# Substitutions at the interface of a nanobody with a DUF1488 family protein

The target is a DUF1488 family protein from Caballeronia.

Target sequence: MRLATYRLLTPASFDFSYATSPTLPIKVPVPEPQISADKSNLTFILPRRGEPVTCIVSRAALEAYFWLAPNADDARTLTVFRNGFGRILAVAERKLLAHPSTHLELSAPDFAKS

Starting nanobody, numbered sequentially along the chain: QVQLQESGGGLVQAGGSLRLSCAASGNIFLIISMGWYRQAPGKERELVASISIQGRTNYADSVKGRFTISRDNAKNTVYLQMNSLKPEDTAVYYCAAGILFDGDSLLYSVEDVDYWGQGTQVTVSS

The predicted pose of the binder on its target:
Amino acid sequence: MRLATYRLLTPASFDFSYATSPTLPIKVPVPEPQISADKSNLTFILPRRGEPVTCIVSRAALEAYFWLAPNADDARTLTVFRNGFGRILAVAERKLLAHPSTHLELSAPDFAKS
Amino acid sequence: QVQLQESGGGLVQAGGSLRLSCAASGNIFLIISMGWYRQAPGKERELVASISIQGRTNYADSVKGRFTISRDNAKNTVYLQMNSLKPEDTAVYYCAAGILFDGDSLLYSVEDVDYWGQGTQVTVSS
Repeated sequence: MRLATYRLLTPASFDFSYATSPTLPIKVPVPEPQISADKSNLTFILPRRGEPVTCIVSRAALEAYFWLAPNADDARTLTVFRNGFGRILAVAERKLLAHPSTHLELSAPDFAKS
Repeated sequence: QVQLQESGGGLVQAGGSLRLSCAASGNIFLIISMGWYRQAPGKERELVASISIQGRTNYADSVKGRFTISRDNAKNTVYLQMNSLKPEDTAVYYCAAGILFDGDSLLYSVEDVDYWGQGTQVTVSS
């Protein structure tokens, strides 16, 4: 059971949605992934029952292991990220199990042999 | 916001097959889990099957061996292949999505669901 889901995403003590019904839909305001101003990184949030994890994946990793063209624009970068998200999550899960944190950097070496 | 749109419901004879589809749209980044729930008249909404973004699955005991969940991550779409349908499978089927990155990234109870579809009716006649 994911009881803590509600608290991770809406931790306000005054949220009557938590108290009223388990059948009501829970809306989650997760920000979209953000590409850095210099294009070197993509930042995204992984919500958890505890504190969320702020994740950064390097453009170098996307180029080396996810087929991103070196001159790709932001729209193409987001498409590549979306298509590779399952593999990115698998690597993130492995790293977080080994080294729990609320901040995670995923670079090209992390995707070698994965 | 995320929108979930189901399709593929309808009327089918017992022993028949249907395939449900659910496409996610809107702010779909970071959808981790997808699945199907169902609600028969007078009953509580229950999990049918769920699938993680990595492809792990779980099924309700009542549908194991008859239903198969699958997912196309590039299209943000989840499917439910329903074979050997029985009258007790008659229900409104709801697409569901979760965003939590905890545990096995699967859906189990209704409290695990962050976004619901509007539902599609499946009616299995005897």

All structures here are computed, and every statement about binding is a prediction drawn from a modelled interface rather than a measurement.

## CDR1 and CDR2

Carrying F29Y and S52R, the binder is predicted to bind better than the starting design. In CDR1, Phe29 lies against the target's Pro33, Leu78, Phe81 and Arg82. Tyr29 keeps Pro33 and Phe81, reaches the target's Phe85 and hydrogen-bonds to the backbone of its Pro31. In CDR2, Ser52 has no steady partner, whereas the longer, positively charged Arg52 forms a salt bridge with target Glu93. The pose shifts, and the binder's Gln54 also hydrogen-bonds to Glu93. Either substitution could account for the gain, and both enter the baseline, the best design so far.

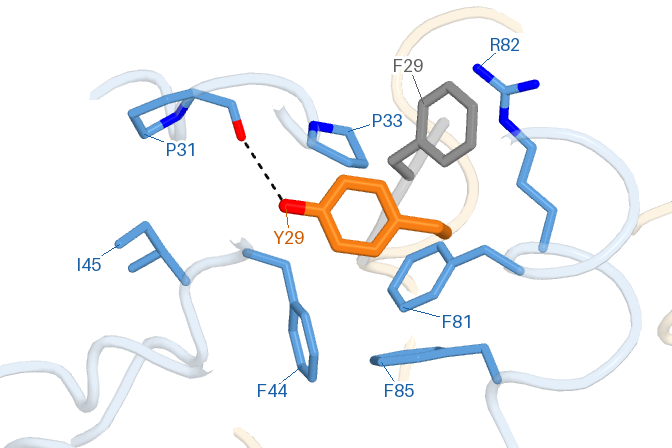
F29Y near target Pro31, Pro33, Phe81 and Phe85, with the old side chain gray, the new one orange and target residues blue. Throughout, dashed lines are the polar contacts of just the one model drawn; the description keeps to bonds found in a majority of the models.

As for N27V with Y29V, the binder is expected to bind about as well as the baseline. Val27 rests on target Glu32, which Asn27 only grazes. Val29 retains target Pro33 but gives up the tyrosine's hydrogen bond and aromatic partners, while the binder's Leu30 meets target Phe85 in a shifted pose. Gains and losses may offset each other, and neither substitution is kept.

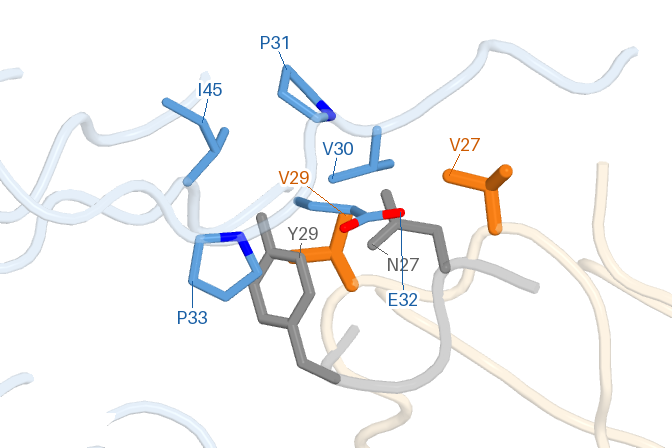
Y29V and N27V near target Val30 to Pro33, with the old binder laid onto the new pose.

Predicted binding under Y29P and I53L is preserved. Proline forfeits the tyrosine's contacts and only brushes target Arg82, while Leu53 adds target Phe85 to the Gly86 contact made by Ile53. The binder resettles, its Ile28 gaining a backbone hydrogen bond to Arg82. CDR1 thus appears able to compensate for losing the ring at position 29. The baseline is unchanged.

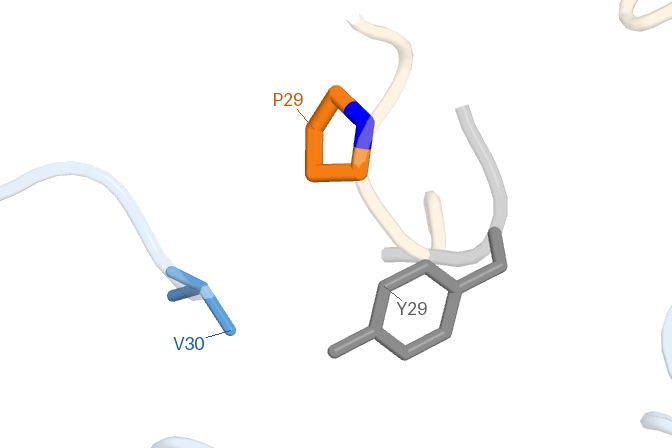
Y29P near target Val30, with the old binder laid onto the new pose.

The variant with L30G and R52L is predicted to be affinity-preserving. Gly30 scarcely reaches target Val30, on which Leu30 rests, and Leu52 loses the salt bridge to target Glu93. The binder's Tyr29 takes up Val30, but the contacts do not fully explain why the losses cost so little. Neither substitution is retained.

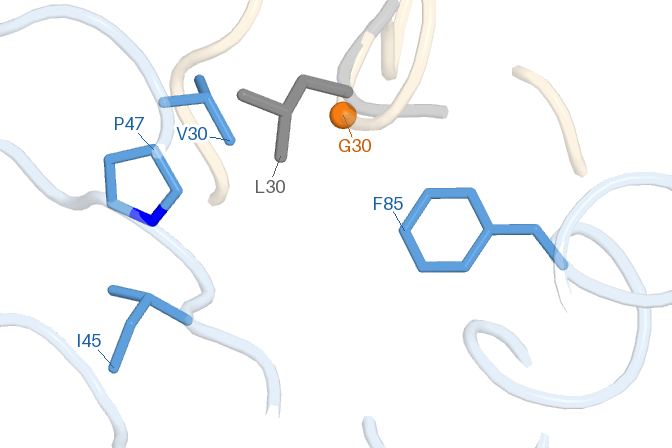
L30G beside target Val30, Ile45, Pro47 and Phe85.

## The charged contacts at target Arg49 and Glu93

If the binder is given D102I and D114A, it is expected to bind far worse. In CDR3, Asp102 lies against target Arg48 and hydrogen-bonds to the backbone of target Arg49, while Asp114 has no steady contact. The variant cannot be placed with confidence, so its contacts are unknown. Isoleucine plausibly suits this basic patch poorly, although the two substitutions cannot be separated. Both are discarded.

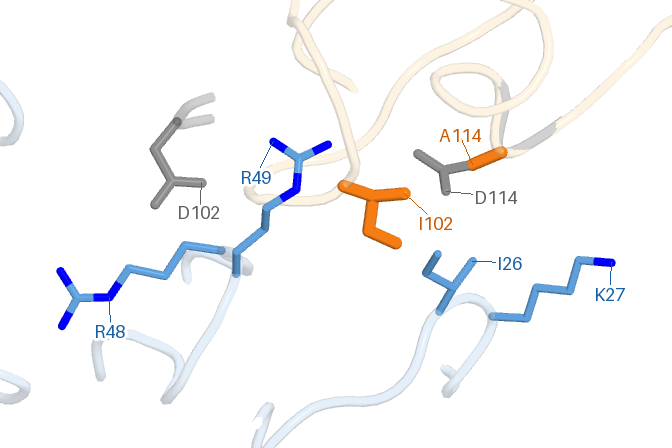
D102I and D114A near target Lys27, Arg48 and Arg49, with the variant laid onto the earlier pose.

R52K and D112S on the binder bring predicted binding down relative to the baseline. Lys52 keeps the arginine's salt bridge to target Glu93, but neutral Ser112 loses the one between Asp112 and target Arg49. As the pose moves, the binder's Ile99 also leaves target Pro47. A looser hold by CDR3 is a reasonable inference, though the lysine may contribute. The baseline stands.

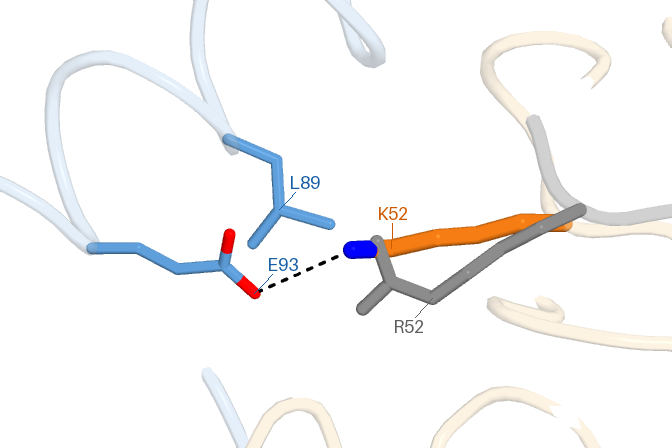
R52K beside target Leu89 and Glu93.

Carrying I32F and D102F, the binder is predicted to bind far worse than the baseline. Its Ile32 normally sits on target Phe85 and Leu89, and its Asp102 engages target Arg48 and Arg49. No reliable pose emerges with the two phenylalanines. Crowding at position 32 is possible, as is another penalty for a hydrophobic residue at 102, and the pair is dropped.

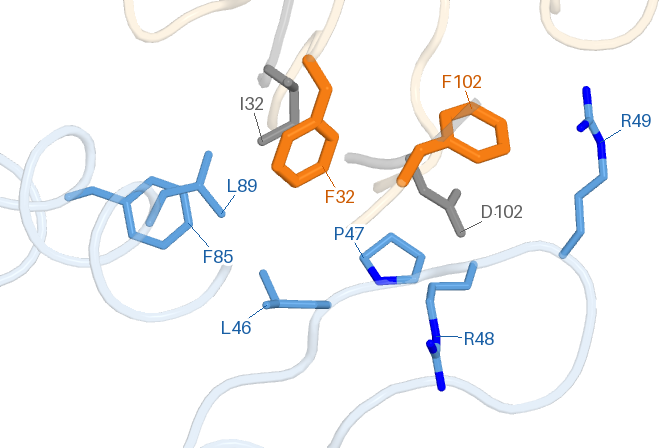
I32F and D102F with target Arg48, Arg49, Phe85 and Leu89.

## The target helix at Gly86 and the periphery of CDR3

As for I53V with V113A, the binder ends up with far better predicted binding. Val53 touches target Gly86 just as Ile53 does, and neither residue at binder position 113 makes a steady contact. The visible differences lie in CDR1, following a shift in pose. There Ile28 gains a backbone hydrogen bond to target Arg82, Asn27 and Tyr29 settle against target Glu32, and Tyr29 releases target Pro31, Phe81 and Phe85. The smaller side chains may permit a better seating, but neither can be credited alone. This design becomes the baseline.

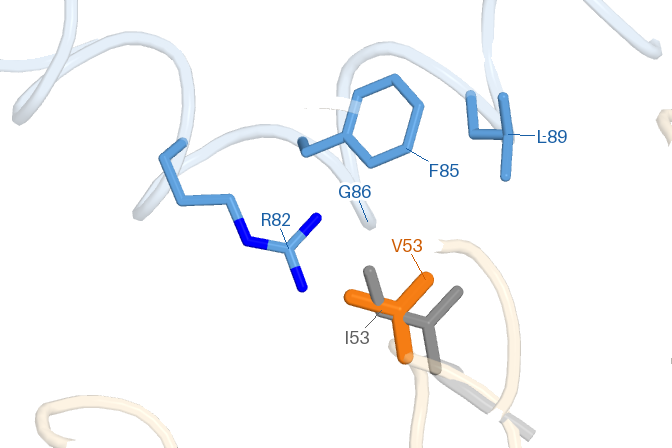
I53V beside target Arg82, Phe85, Gly86 and Leu89.

Modelled binding under S33R and Y108W is severely impaired. Neither Ser33 nor Arg33 has a steady target partner, and Trp108 loses the contact of Tyr108 with target Met1. The pose shifts, separating the binder's Asn27 from target Glu32 and breaking its Ile28 hydrogen bond to target Arg82. The added bulk may act indirectly by unseating CDR1. Neither substitution is kept.

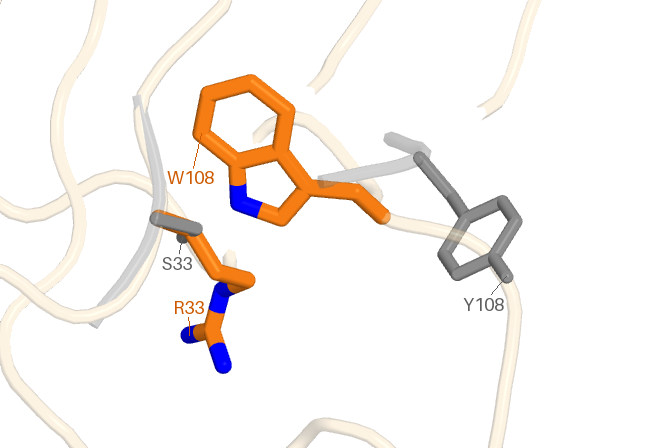
Y108W and S33R, with the old binder laid onto the new pose and no target residue close enough to draw.

## The hydrophobic surface around target Leu89

The variant with L30F and F101M is predicted to be strongly affinity-lowering. In this baseline, Leu30 nestles among target Phe44, Phe81 and Phe85, whereas the larger Phe30 contacts target Val30 instead. Met101 keeps most partners of Phe101, including the backbone hydrogen bond with target Pro47, but loses target Leu89. The binder's Ile28 again leaves target Arg82. A poorer fit at either site could be responsible, and the baseline is retained.

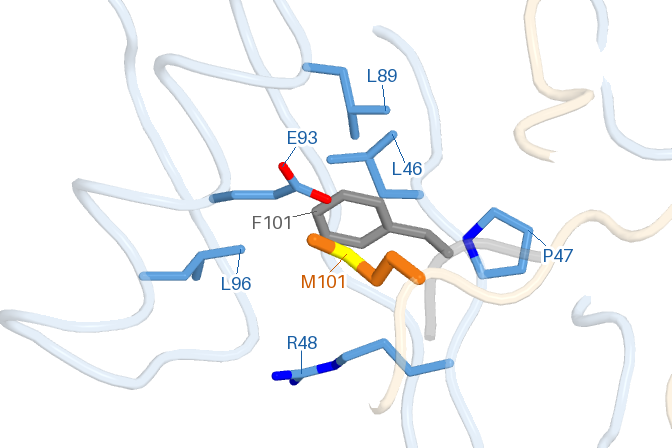
F101M among target Leu46, Pro47, Leu89 and Leu96.

If the binder is given I31G and F101Y, it is expected to bind much more weakly. Gly31 loses the backbone hydrogen bond that Ile31 makes to target Arg82, and the binder's Ile28 loses its own, perhaps because glycine loosens the loop. Tyr101 gains a hydrogen bond to target Glu93 but no longer touches target Leu96. The new polar contact evidently does not offset the other changes, and both substitutions are set aside.

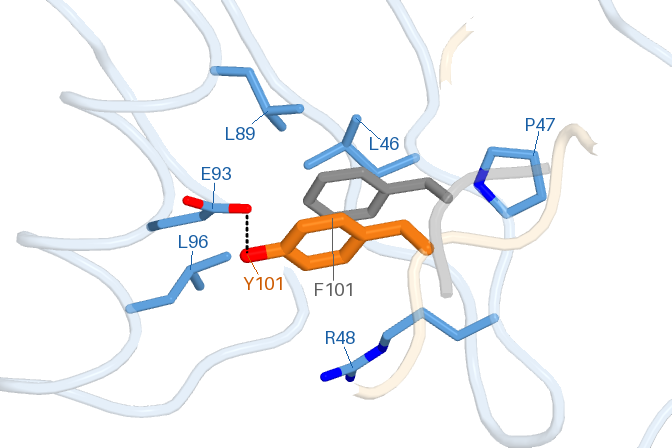
F101Y among target Leu46, Leu89, Glu93 and Leu96.

## Contacts across the three loops

V53I and Y108R on the binder send predicted binding sharply down. Ile53 still touches target Gly86, while Arg108 loses the tyrosine's contact with target Met1. CDR1 moves back toward its earlier arrangement, with Tyr29 bonded to target Pro31 and Ile28 no longer bonded to target Arg82. This fits a role for Val53 in seating the binder, but both designs that replace Tyr108 fare much worse, so the cause is ambiguous. The baseline stays.

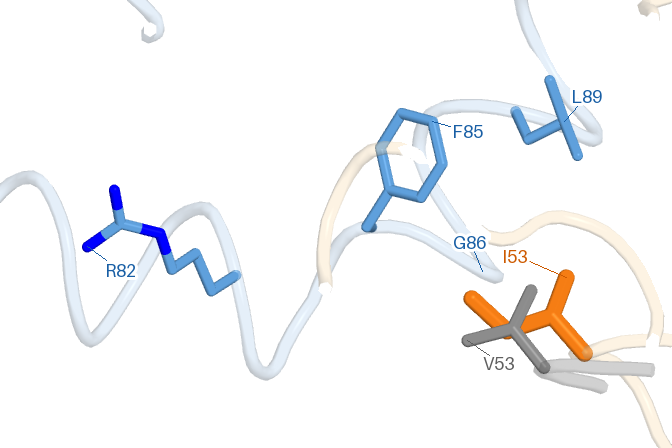
V53I beside target Arg82, Phe85, Gly86 and Leu89.

Carrying D102E and V110Y, the binder is predicted to bind like the baseline. Glu102 keeps the aspartate's packing and hydrogen bond with target Arg49, but not its salt bridge or its contact with target Arg48. The binder's Asp112 pairs with Arg49 instead, and position 110 has no steady contact before or after. Set against the isoleucine and phenylalanine designs, this suggests that an acidic hydrogen-bond acceptor suits position 102. The pair is not adopted.

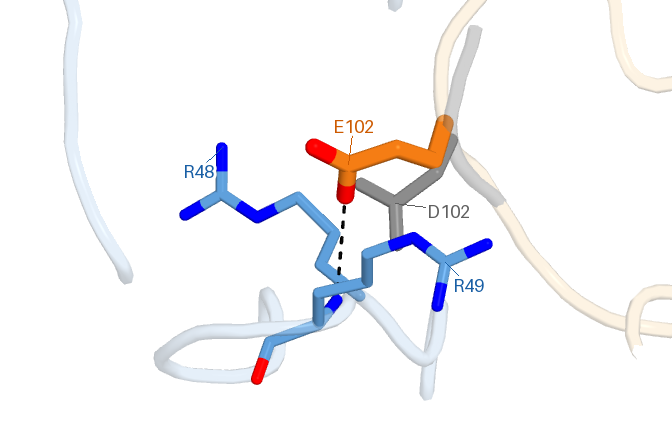
D102E beside target Arg48 and Arg49.

As for I32L with A113V, the binder ends up with far worse predicted binding. Leu32 keeps target Phe85 but loses the isoleucine's contact with target Leu89, and Val113 merely brushes target Lys27, where Ala113 has no steady partner. Once more the pose shifts and the binder's Ile28 parts from target Arg82. Either the altered branching at 32 or the restored bulk at 113 could be the cause. Neither is carried forward.

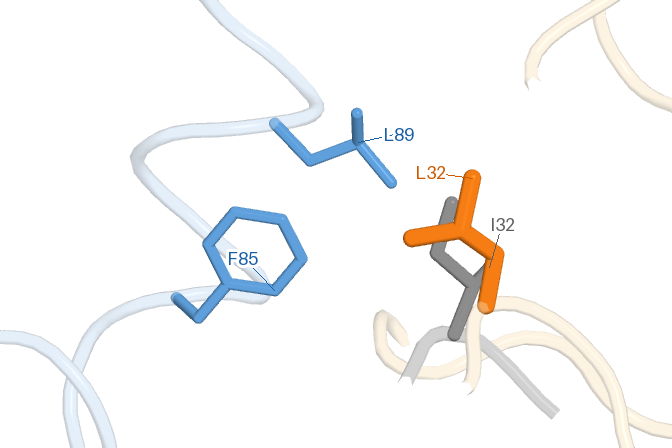
I32L against target Phe85 and Leu89.

Predicted binding under L30T and L100M is improved. Thr30 touches the same target residues as Leu30, namely Phe44, Phe81 and Phe85, and the binder's Tyr29 regains Phe81, possibly because threonine leaves more room. Met100 keeps target Pro47 and Arg48 while shedding the leucine's contacts with target Arg2 and Arg49. The contacts do not show which substitution helps, and both enter the baseline.

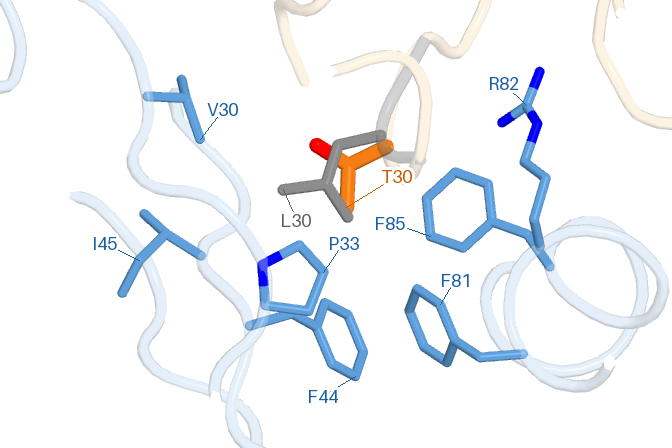
L30T among target Phe44, Phe81 and Phe85.

The variant with V53L and D114Y is predicted to be affinity-lowering. Leu53 contacts target Phe85 and Gly86, as Val53 now does. Tyr114 keeps the aspartate's contact with target Lys27, reaches target Val30 and hydrogen-bonds to the backbone of target Val28. These added contacts do not explain the decline, which might reflect extra bulk at 53 or the loss of negative charge near Lys27. Neither substitution is kept.

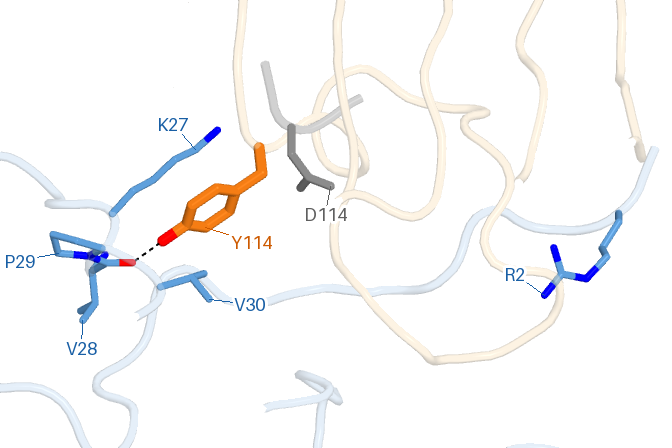
D114Y near target Lys27, Val28 and Val30.

## The interface as a whole

The best design carries F29Y, L30T, S52R, I53V, L100M and V113A. It has a confidently modelled interface and is predicted to bind far better than the starting nanobody.

Final sequence: QVQLQESGGGLVQAGGSLRLSCAASGNIYTIISMGWYRQAPGKERELVASIRVQGRTNYADSVKGRFTISRDNAKNTVYLQMNSLKPEDTAVYYCAAGIMFDGDSLLYSVEDADYWGQGTQVTVSS

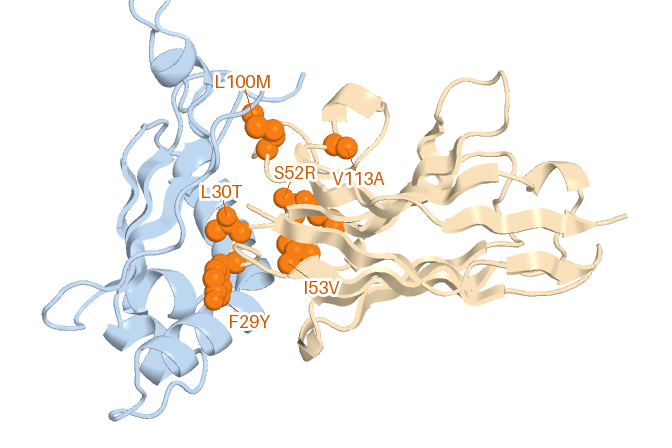
The final complex, with the target pale blue, the binder pale orange and side chains that differ from the start as orange spheres.

The predictions favor a binder whose CDR1 backbone, at positions 28, 29 and 31, hydrogen-bonds to target Arg82. They also favor a compact residue such as Thr30 against target Phe44, Phe81 and Phe85, and Ile32 across target Phe85 and Leu89. Small side chains at binder positions 53 and 113 accompany this seating. The binder's Tyr29 and Arg52 are favored as a pair, the latter bridging to target Glu93, although each is replaceable in some combinations.

In CDR3, the predictions favor hydrophobic residues at 99 and 100 over target Pro47, Phe101 against target Leu46, Leu89 and Leu96, and an acidic residue at 102 beside target Arg49. They disfavor designs with a hydrophobic residue at 102, phenylalanine at 30, glycine at 31, or replacements for the binder's Ile32, Phe101, Tyr108 or Asp114. Because every substitution is made alongside another, these preferences for individual positions remain inferences.